Researcher: How does a nanobody grip a site where oily loop residues lie beside charged side chains and backbone groups that need hydrogen bonds? The target is an Smr domain-containing protein from Metamycoplasma.

Target sequence: MKFNFFPMVLDLHGYDVNSATAAILNALYEFKQDEYNNYFDIIVGIGSGIIRQITEDLLDKEGYYWKNIGNNLAKIRVFKK

Starting nanobody: QLQLVESGGGLVQPGGSLRLSCEASGFFIRIYNVGWYRQAPGKQRELVAFIVNHTFTEYADSVKGRFTISRDNAKNTVYLQMNSLRPEDTAIYYCAAWKGGQSRSTAYWGKGTPVTVSS

Modelled complex:
Amino acid sequence: MKFNFFPMVLDLHGYDVNSATAAILNALYEFKQDEYNNYFDIIVGIGSGIIRQITEDLLDKEGYYWKNIGNNLAKIRVFKK
Amino acid sequence: QLQLVESGGGLVQPGGSLRLSCEASGFFIRIYNVGWYRQAPGKQRELVAFIVNHTFTEYADSVKGRFTISRDNAKNTVYLQMNSLRPEDTAIYYCAAWKGGQSRSTAYWGKGTPVTVSS
């Protein structure tokens, strides 16, 4: 696998809904400013799915293209607009 | 001063092992993403392994199953355990620390530690 030179990853393990929402919005702001990465990854885990659902809903609301990736689909890849 | 210092490189035979260390000074490594990069003569520097938090590590396919990255926050140090070394692993190894989500991904770099795998 070929990596971005400085991979951007947001790990949401252990976050509650409010903390995850804030972290995602901040990451999207930082990603918008990033001139080098064409995507970043959000690690949502496989638990109850609530963090994954909120993440997907927020990405849709903010207008980003994304895909579930990785084994067990615990990772969401978010692409530049 | 803010710096990273690599150590543990050297000359080793094929099939051998080395453990590289990357110690941070002047900042806490815990709040950074950390990666090990390598650069062989005439080649581009490439990321071979990185760690984002306590649970997430990723590896380049060329080193997967042979290299293990780990972090000891109490010692402000990140390690690269390199097993089953091959001649093609010969390179200068660098650690870098960066924060995720930065619009200008300016990293701290070490000066590198050379690794030679040769009979």

Modeller: The structures and binding effects are all predicted from modelled interfaces, not measured. Numbering is sequential along each chain, with no antibody scheme. Initially, binder Tyr37, Leu47, Phe50, Trp98 and Trp109 surround the target loop from Phe3 to Pro7, while CDR2 also reaches the target's strands.

Researcher: Is the H54G design worse at binding than the start?

Modeller: No, it is predicted to be better and becomes the current lead. Neither histidine nor glycine at this CDR2 position keeps a steady hold on the target, so contacts don't explain the gain.

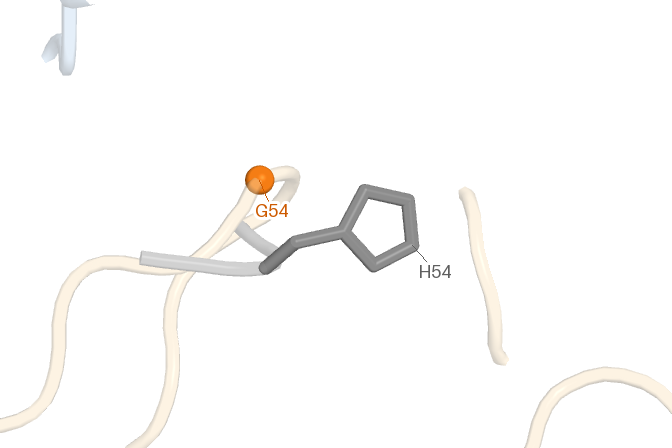
H54G, with the old side chain gray and the new residue orange; target residues, blue in close-ups, are too distant to appear. These views use one predicted model apiece and draw its polar contacts as dashes; some don't hold up in repeat predictions, and the text doesn't count them.

Researcher: Do F50R, T55R and R104I sacrifice binding strength?

Modeller: Yes, predicted strength falls sharply, and no reliable pose emerges. In the lead, binder Phe50 rests against target Phe3, Pro7 and Val9, and binder Arg104 pairs with target Glu35. Adding charge to that oily patch and removing the salt bridge may both hurt.

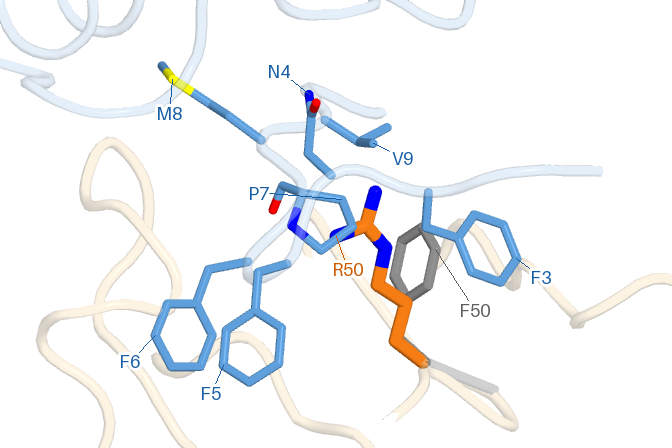
F50R overlaid on the lead's pose, near target Phe3, Pro7 and Val9.

Researcher: What consequence do E58I and S103W have for binding?

Modeller: Predicted binding becomes much weaker, with the binder's placement uncertain. Isoleucine cannot reproduce binder Glu58's salt bridge to target Lys75, and tryptophan may crowd target Asp34 and Tyr36, which the CDR3 serine only grazes.

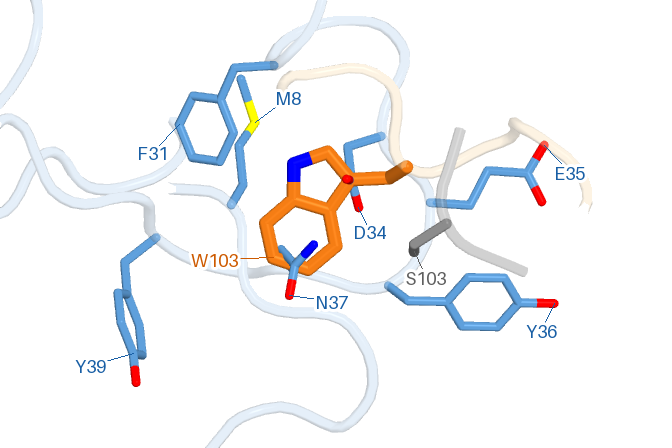
S103W overlaid on the lead's pose, near target Asp34 and Tyr36.

Researcher: Is the design with F56S and W98S worse than the current lead?

Modeller: Yes, it is predicted to be far worse. Binder Phe56 covers target Val9, Asp11, Ile43 and Lys75, whereas serine just brushes Ile43. In CDR3, Ser98 still meets target Phe6 but loses tryptophan's packing and hydrogen bond with Pro7. The binder shifts, losing contact with target Phe3.

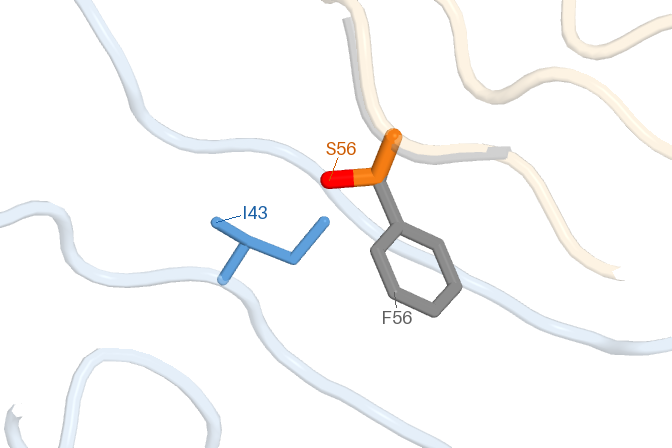
F56S beside target Ile43, with the old binder overlaid on the new pose.

Researcher: Do F56V and E58D cost binding strength?

Modeller: Yes, the computed loss is large. Binder Val56 keeps target Asp11 and Ile43 but misses Val9 and Lys75, and binder Asp58 makes no salt bridge here. Both side chains shrink together, so neither takes the blame alone.

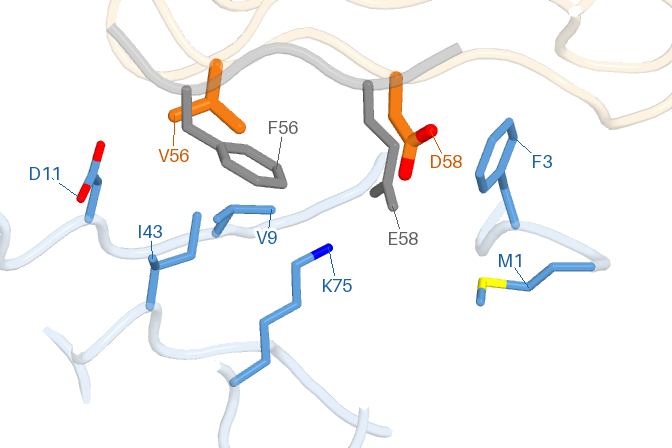
F56V and E58D with target Val9, Asp11, Ile43 and Lys75.

Researcher: What does G101Q do to binding?

Modeller: Predicted binding is about unchanged, so the lead stays. This CDR3 position trades a backbone hydrogen bond to target Asp34 for packing against Glu30, perhaps an even exchange.

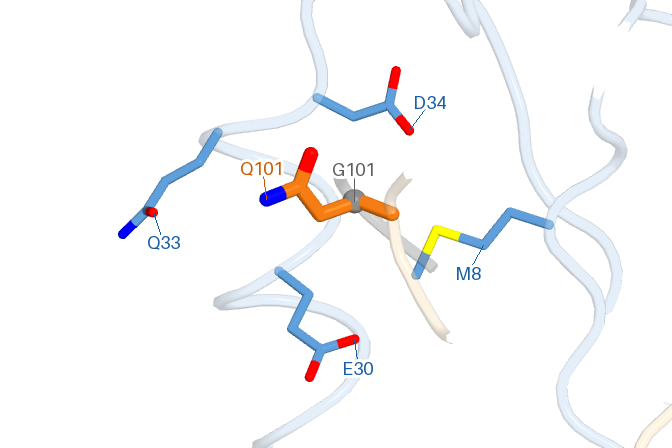
G101Q with target Glu30 and Asp34.

Researcher: Do F50N and E58R make a worse binder?

Modeller: Yes, far worse in the prediction, with no dependable pose. Asparagine removes the binder's ring from target Phe3, Pro7 and Val9, while arginine puts a positive charge near target Lys75, probably turning attraction into repulsion.

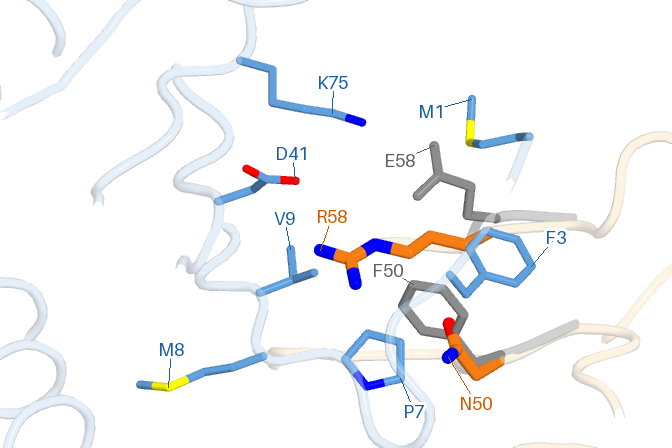
F50N and E58R overlaid on the lead's pose, near target Phe3, Pro7 and Lys75.

Researcher: Do G100F and G101N sacrifice strength?

Modeller: No, predicted strength improves, making this the current lead. Binder Gly100 hardly reaches the target, but Phe100 nestles among target Met8, Val9, Leu10, Ala27, Glu30 and Phe40. Binder Asn101 meets target Glu30, replacing the bond to Asp34. Filling that largely hydrophobic space between strands and helix plausibly helps, though the substitutions aren't separated.

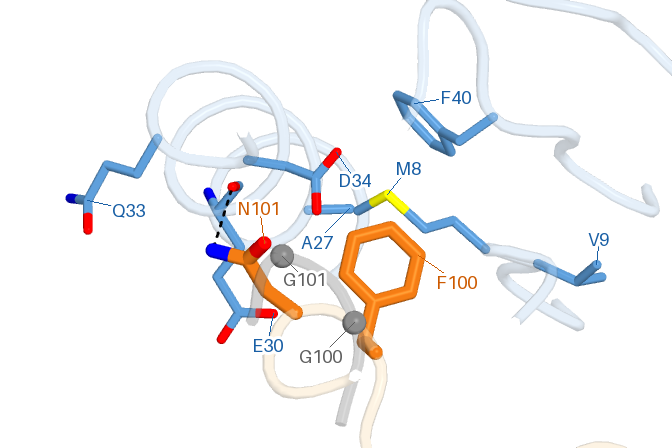
G100F and G101N with target Met8, Ala27, Glu30 and Phe40.

Researcher: How do T55L and E58M affect binding?

Modeller: It is predicted to weaken. Binder Leu55 keeps the backbone hydrogen bond to target Asp11 but lacks threonine's side-chain bond. Binder Met58 touches target Met1 and Phe3 but cannot pair with Lys75. Nonpolar contact seems a poor replacement for these polar links.

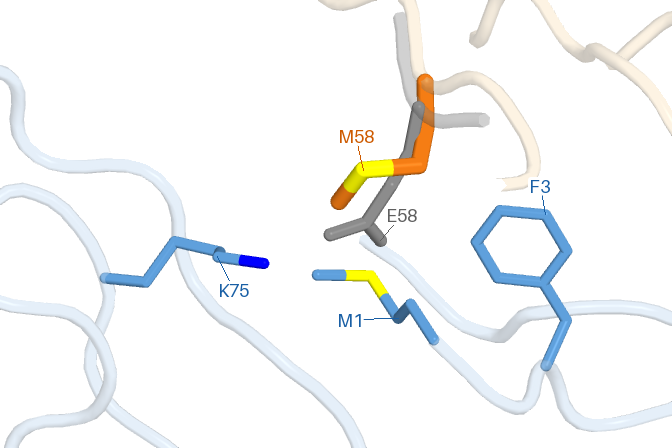
E58M with target Met1, Phe3 and Lys75.

Researcher: Is the design with N33E and E58R worse?

Modeller: Yes, it is predicted to bind far worse and cannot be placed confidently. Asn33 in CDR1 only skims target Pro7, a nonpolar neighbour ill suited to glutamate. Binder Arg58 again reverses the charge facing target Lys75.

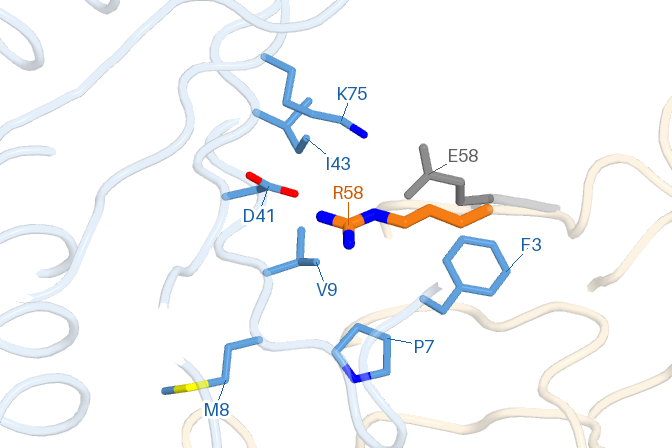
E58R overlaid on the lead's pose, near target Phe3 and Lys75.

Researcher: Do N53H, F100Y and N101H give up strength?

Modeller: Yes, predicted strength drops. Binder position 53 still only grazes target Asp11, and binder His101 makes a backbone bond to target Glu30. Binder Tyr100 hydrogen-bonds to target Asn37 and the Phe6 backbone but leaves Val9, Leu10, Ala27 and Phe40. Its hydroxyl may draw the ring out of the hydrophobic space.

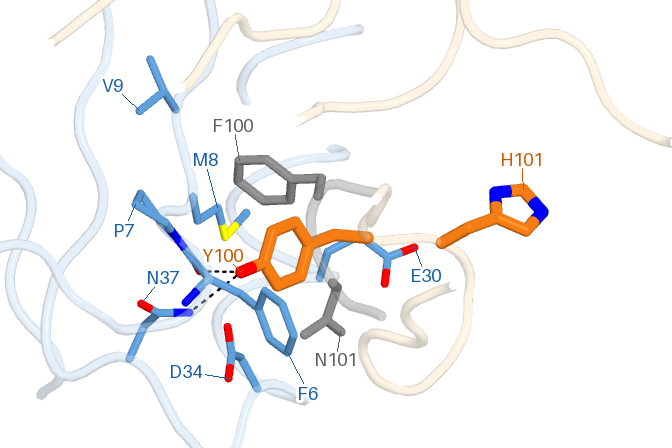
F100Y and N101H with target Phe6, Glu30 and Asn37.

Researcher: What follows from W98S and N101T?

Modeller: Modelled binding becomes much weaker, with no trustworthy pose. Binder Asn101 lies against target Glu30, while binder Trp98 covers target Phe6 and Pro7 and bonds to the latter's backbone. Serine is probably too small for both of tryptophan's jobs.

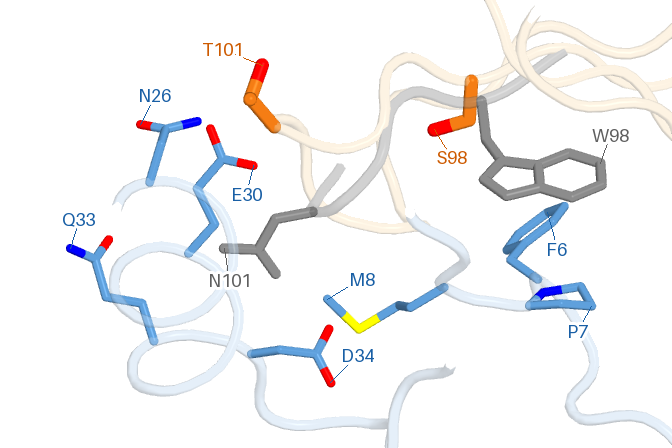
W98S and N101T overlaid on the lead's pose, near target Phe6, Pro7 and Glu30.

Researcher: Is the A107M design worse?

Modeller: No, it is predicted to be about equivalent, and the lead stays. Both side chains at this CDR3 position touch target Phe6, so extra length apparently adds little.

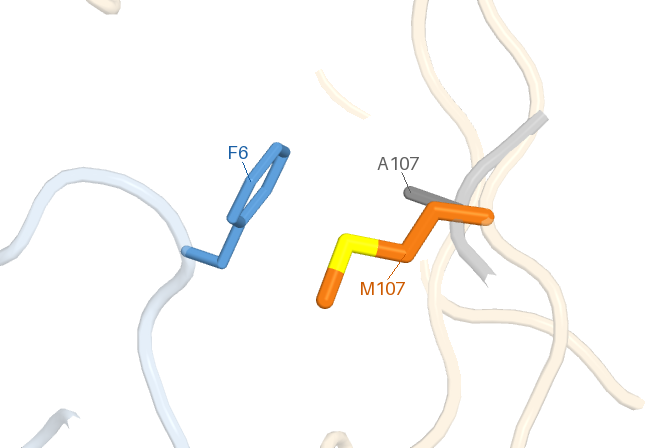
A107M beside target Phe6.

Researcher: Do E58W, R104L and A107M sacrifice strength?

Modeller: Yes, the predicted loss is large, and the pose is unresolved. Since A107M alone is tolerated, the likelier causes are losing the salt bridge to target Lys75 or disturbing binder Arg104's contact with target Tyr36.

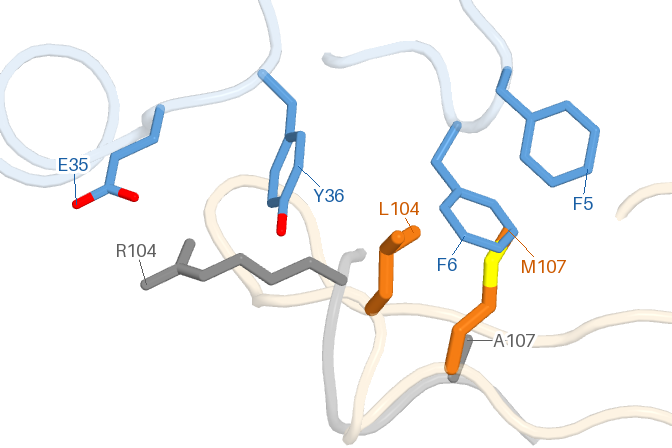
R104L and A107M overlaid on the lead's pose, near target Phe6 and Tyr36.

Researcher: What do F56S and W98S do to the current lead?

Modeller: Predicted binding again becomes far weaker, now without a credible pose. Binder Phe100 apparently cannot compensate for removing rings from both the target's strands and its Phe6 loop.

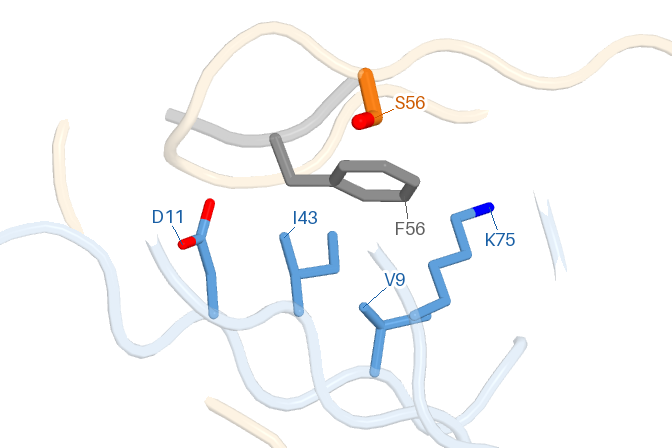
F56S with target Val9, Asp11, Ile43 and Lys75.

Researcher: Is the design with T55G, E58D and N101K worse?

Modeller: No, it is predicted to be better and becomes the current lead. Binder Gly55 keeps the backbone bond to target Asp11, and binder Lys101 lies against target Glu30, where its charge may help. Binder Asp58 pairs with target Lys75, as it doesn't alongside F56V, so its reach may depend on its neighbours. Threonine's side-chain bond and binder Phe56's contact with target Val9 disappear, so contacts don't fully explain the gain.

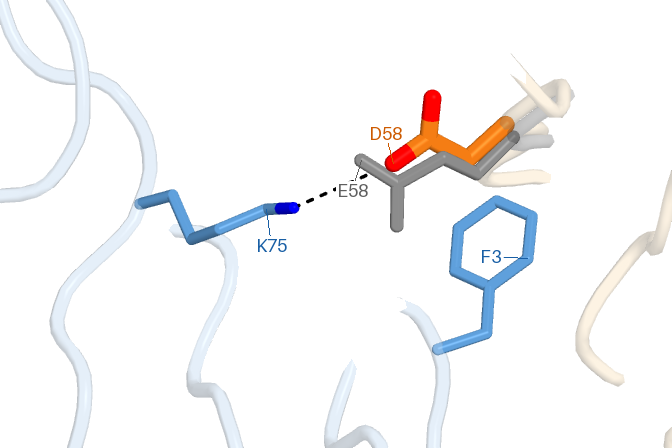
E58D with target Phe3 and Lys75.

Researcher: Do F50K and D58W cost strength?

Modeller: Yes, computed strength falls steeply, leaving no convincing pose. Lysine brings charge to the oily patch of target Phe3, Pro7 and Val9, and tryptophan removes Lys75's acidic partner. Either could be responsible.

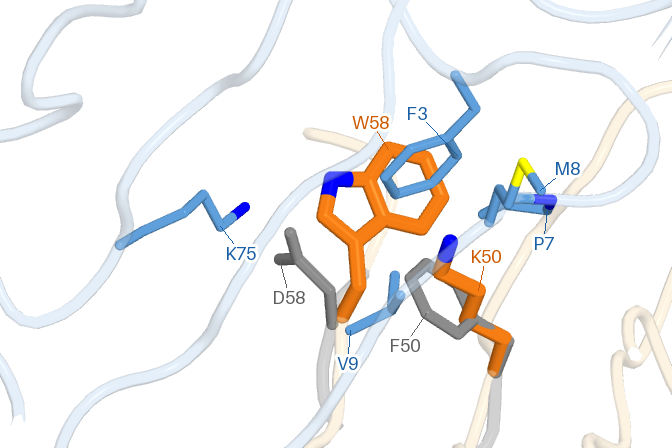
F50K and D58W overlaid on the lead's pose, near target Phe3, Val9 and Lys75.

Researcher: What consequence does V52M have?

Modeller: Predicted binding becomes much weaker. Val52 in CDR2 fits against target Val9 and Asp11, whereas methionine meets Met8 and Val9. Binder Phe56 loses its backbone bond to target Asp11, and binder Asp58 its salt bridge, suggesting that the longer side chain displaces its neighbours.

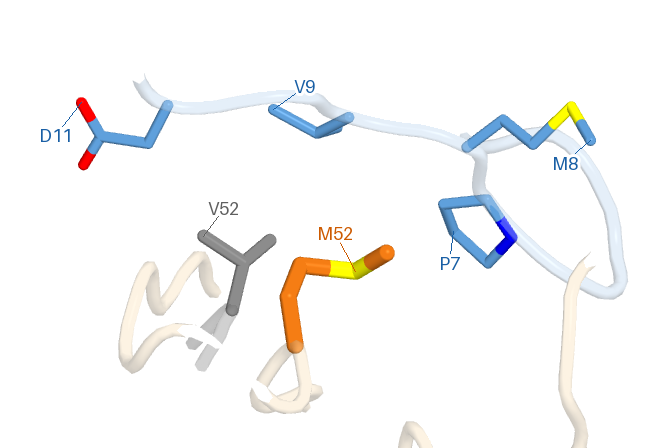
V52M with target Met8, Val9 and Asp11.

Researcher: Do F56L, W98Q and R104G make a worse binder?

Modeller: Yes, far worse by prediction, with the pose in doubt. They remove the rings facing target Ile43 and Phe6 and the side chain against Tyr36. Leucine and glutamine probably cannot supply such broad, flat surfaces.

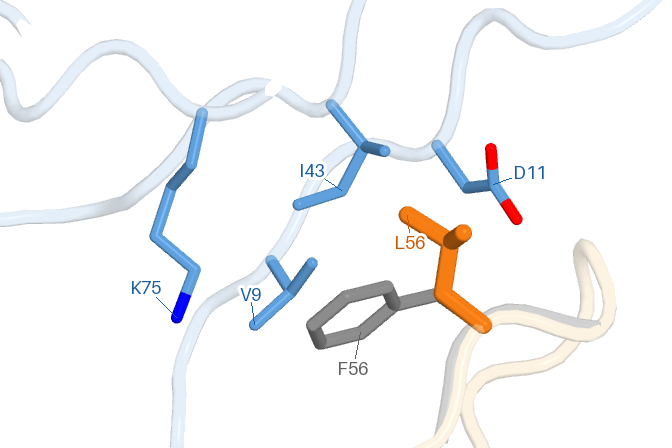
F56L overlaid on the lead's pose, near target Asp11, Ile43 and Lys75.

Researcher: Which design ranks best overall?

Modeller: The one carrying H54G, T55G, E58D, G100F and G101K. It is predicted to bind far better than the start, with a confidently modelled interface.

Final sequence: QLQLVESGGGLVQPGGSLRLSCEASGFFIRIYNVGWYRQAPGKQRELVAFIVNGGFTDYADSVKGRFTISRDNAKNTVYLQMNSLRPEDTAIYYCAAWKFKQSRSTAYWGKGTPVTVSS

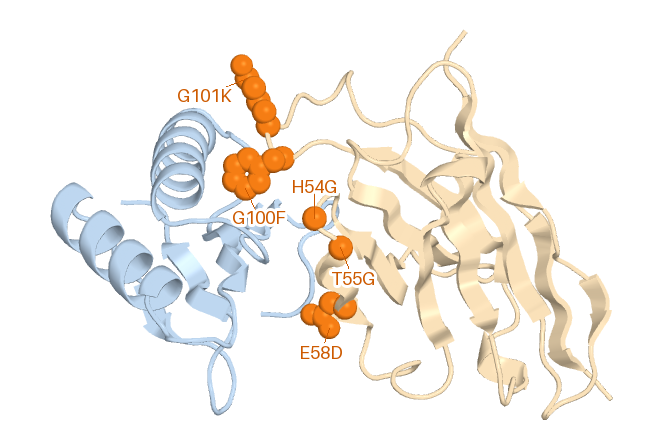
The final complex, with the target pale blue, the binder pale orange and side chains that differ from the start as orange spheres.

Researcher: What does this target want from a binder?

Modeller: The predictions favor aromatic and nonpolar side chains around the target loop from Phe3 to Pro7, supplied by binder Tyr37, Leu47, Phe50, Trp98 and Trp109. Along the target's strands, they favor a compact binder Val52, an aromatic Phe56, backbone bonds to target Asp11 and an acid at binder position 58 that reaches target Lys75. Binder Phe100 suits the space between strands and helix. The best design also has glycines at 54 and 55, and lysine at 101 beside target Glu30.

They disfavor binder designs with polar or charged residues at 50, methionine at 52, smaller side chains at 56 and 98, no acid at 58, or tyrosine at 100. Most of these substitutions come in combinations, so their individual effects remain inferences.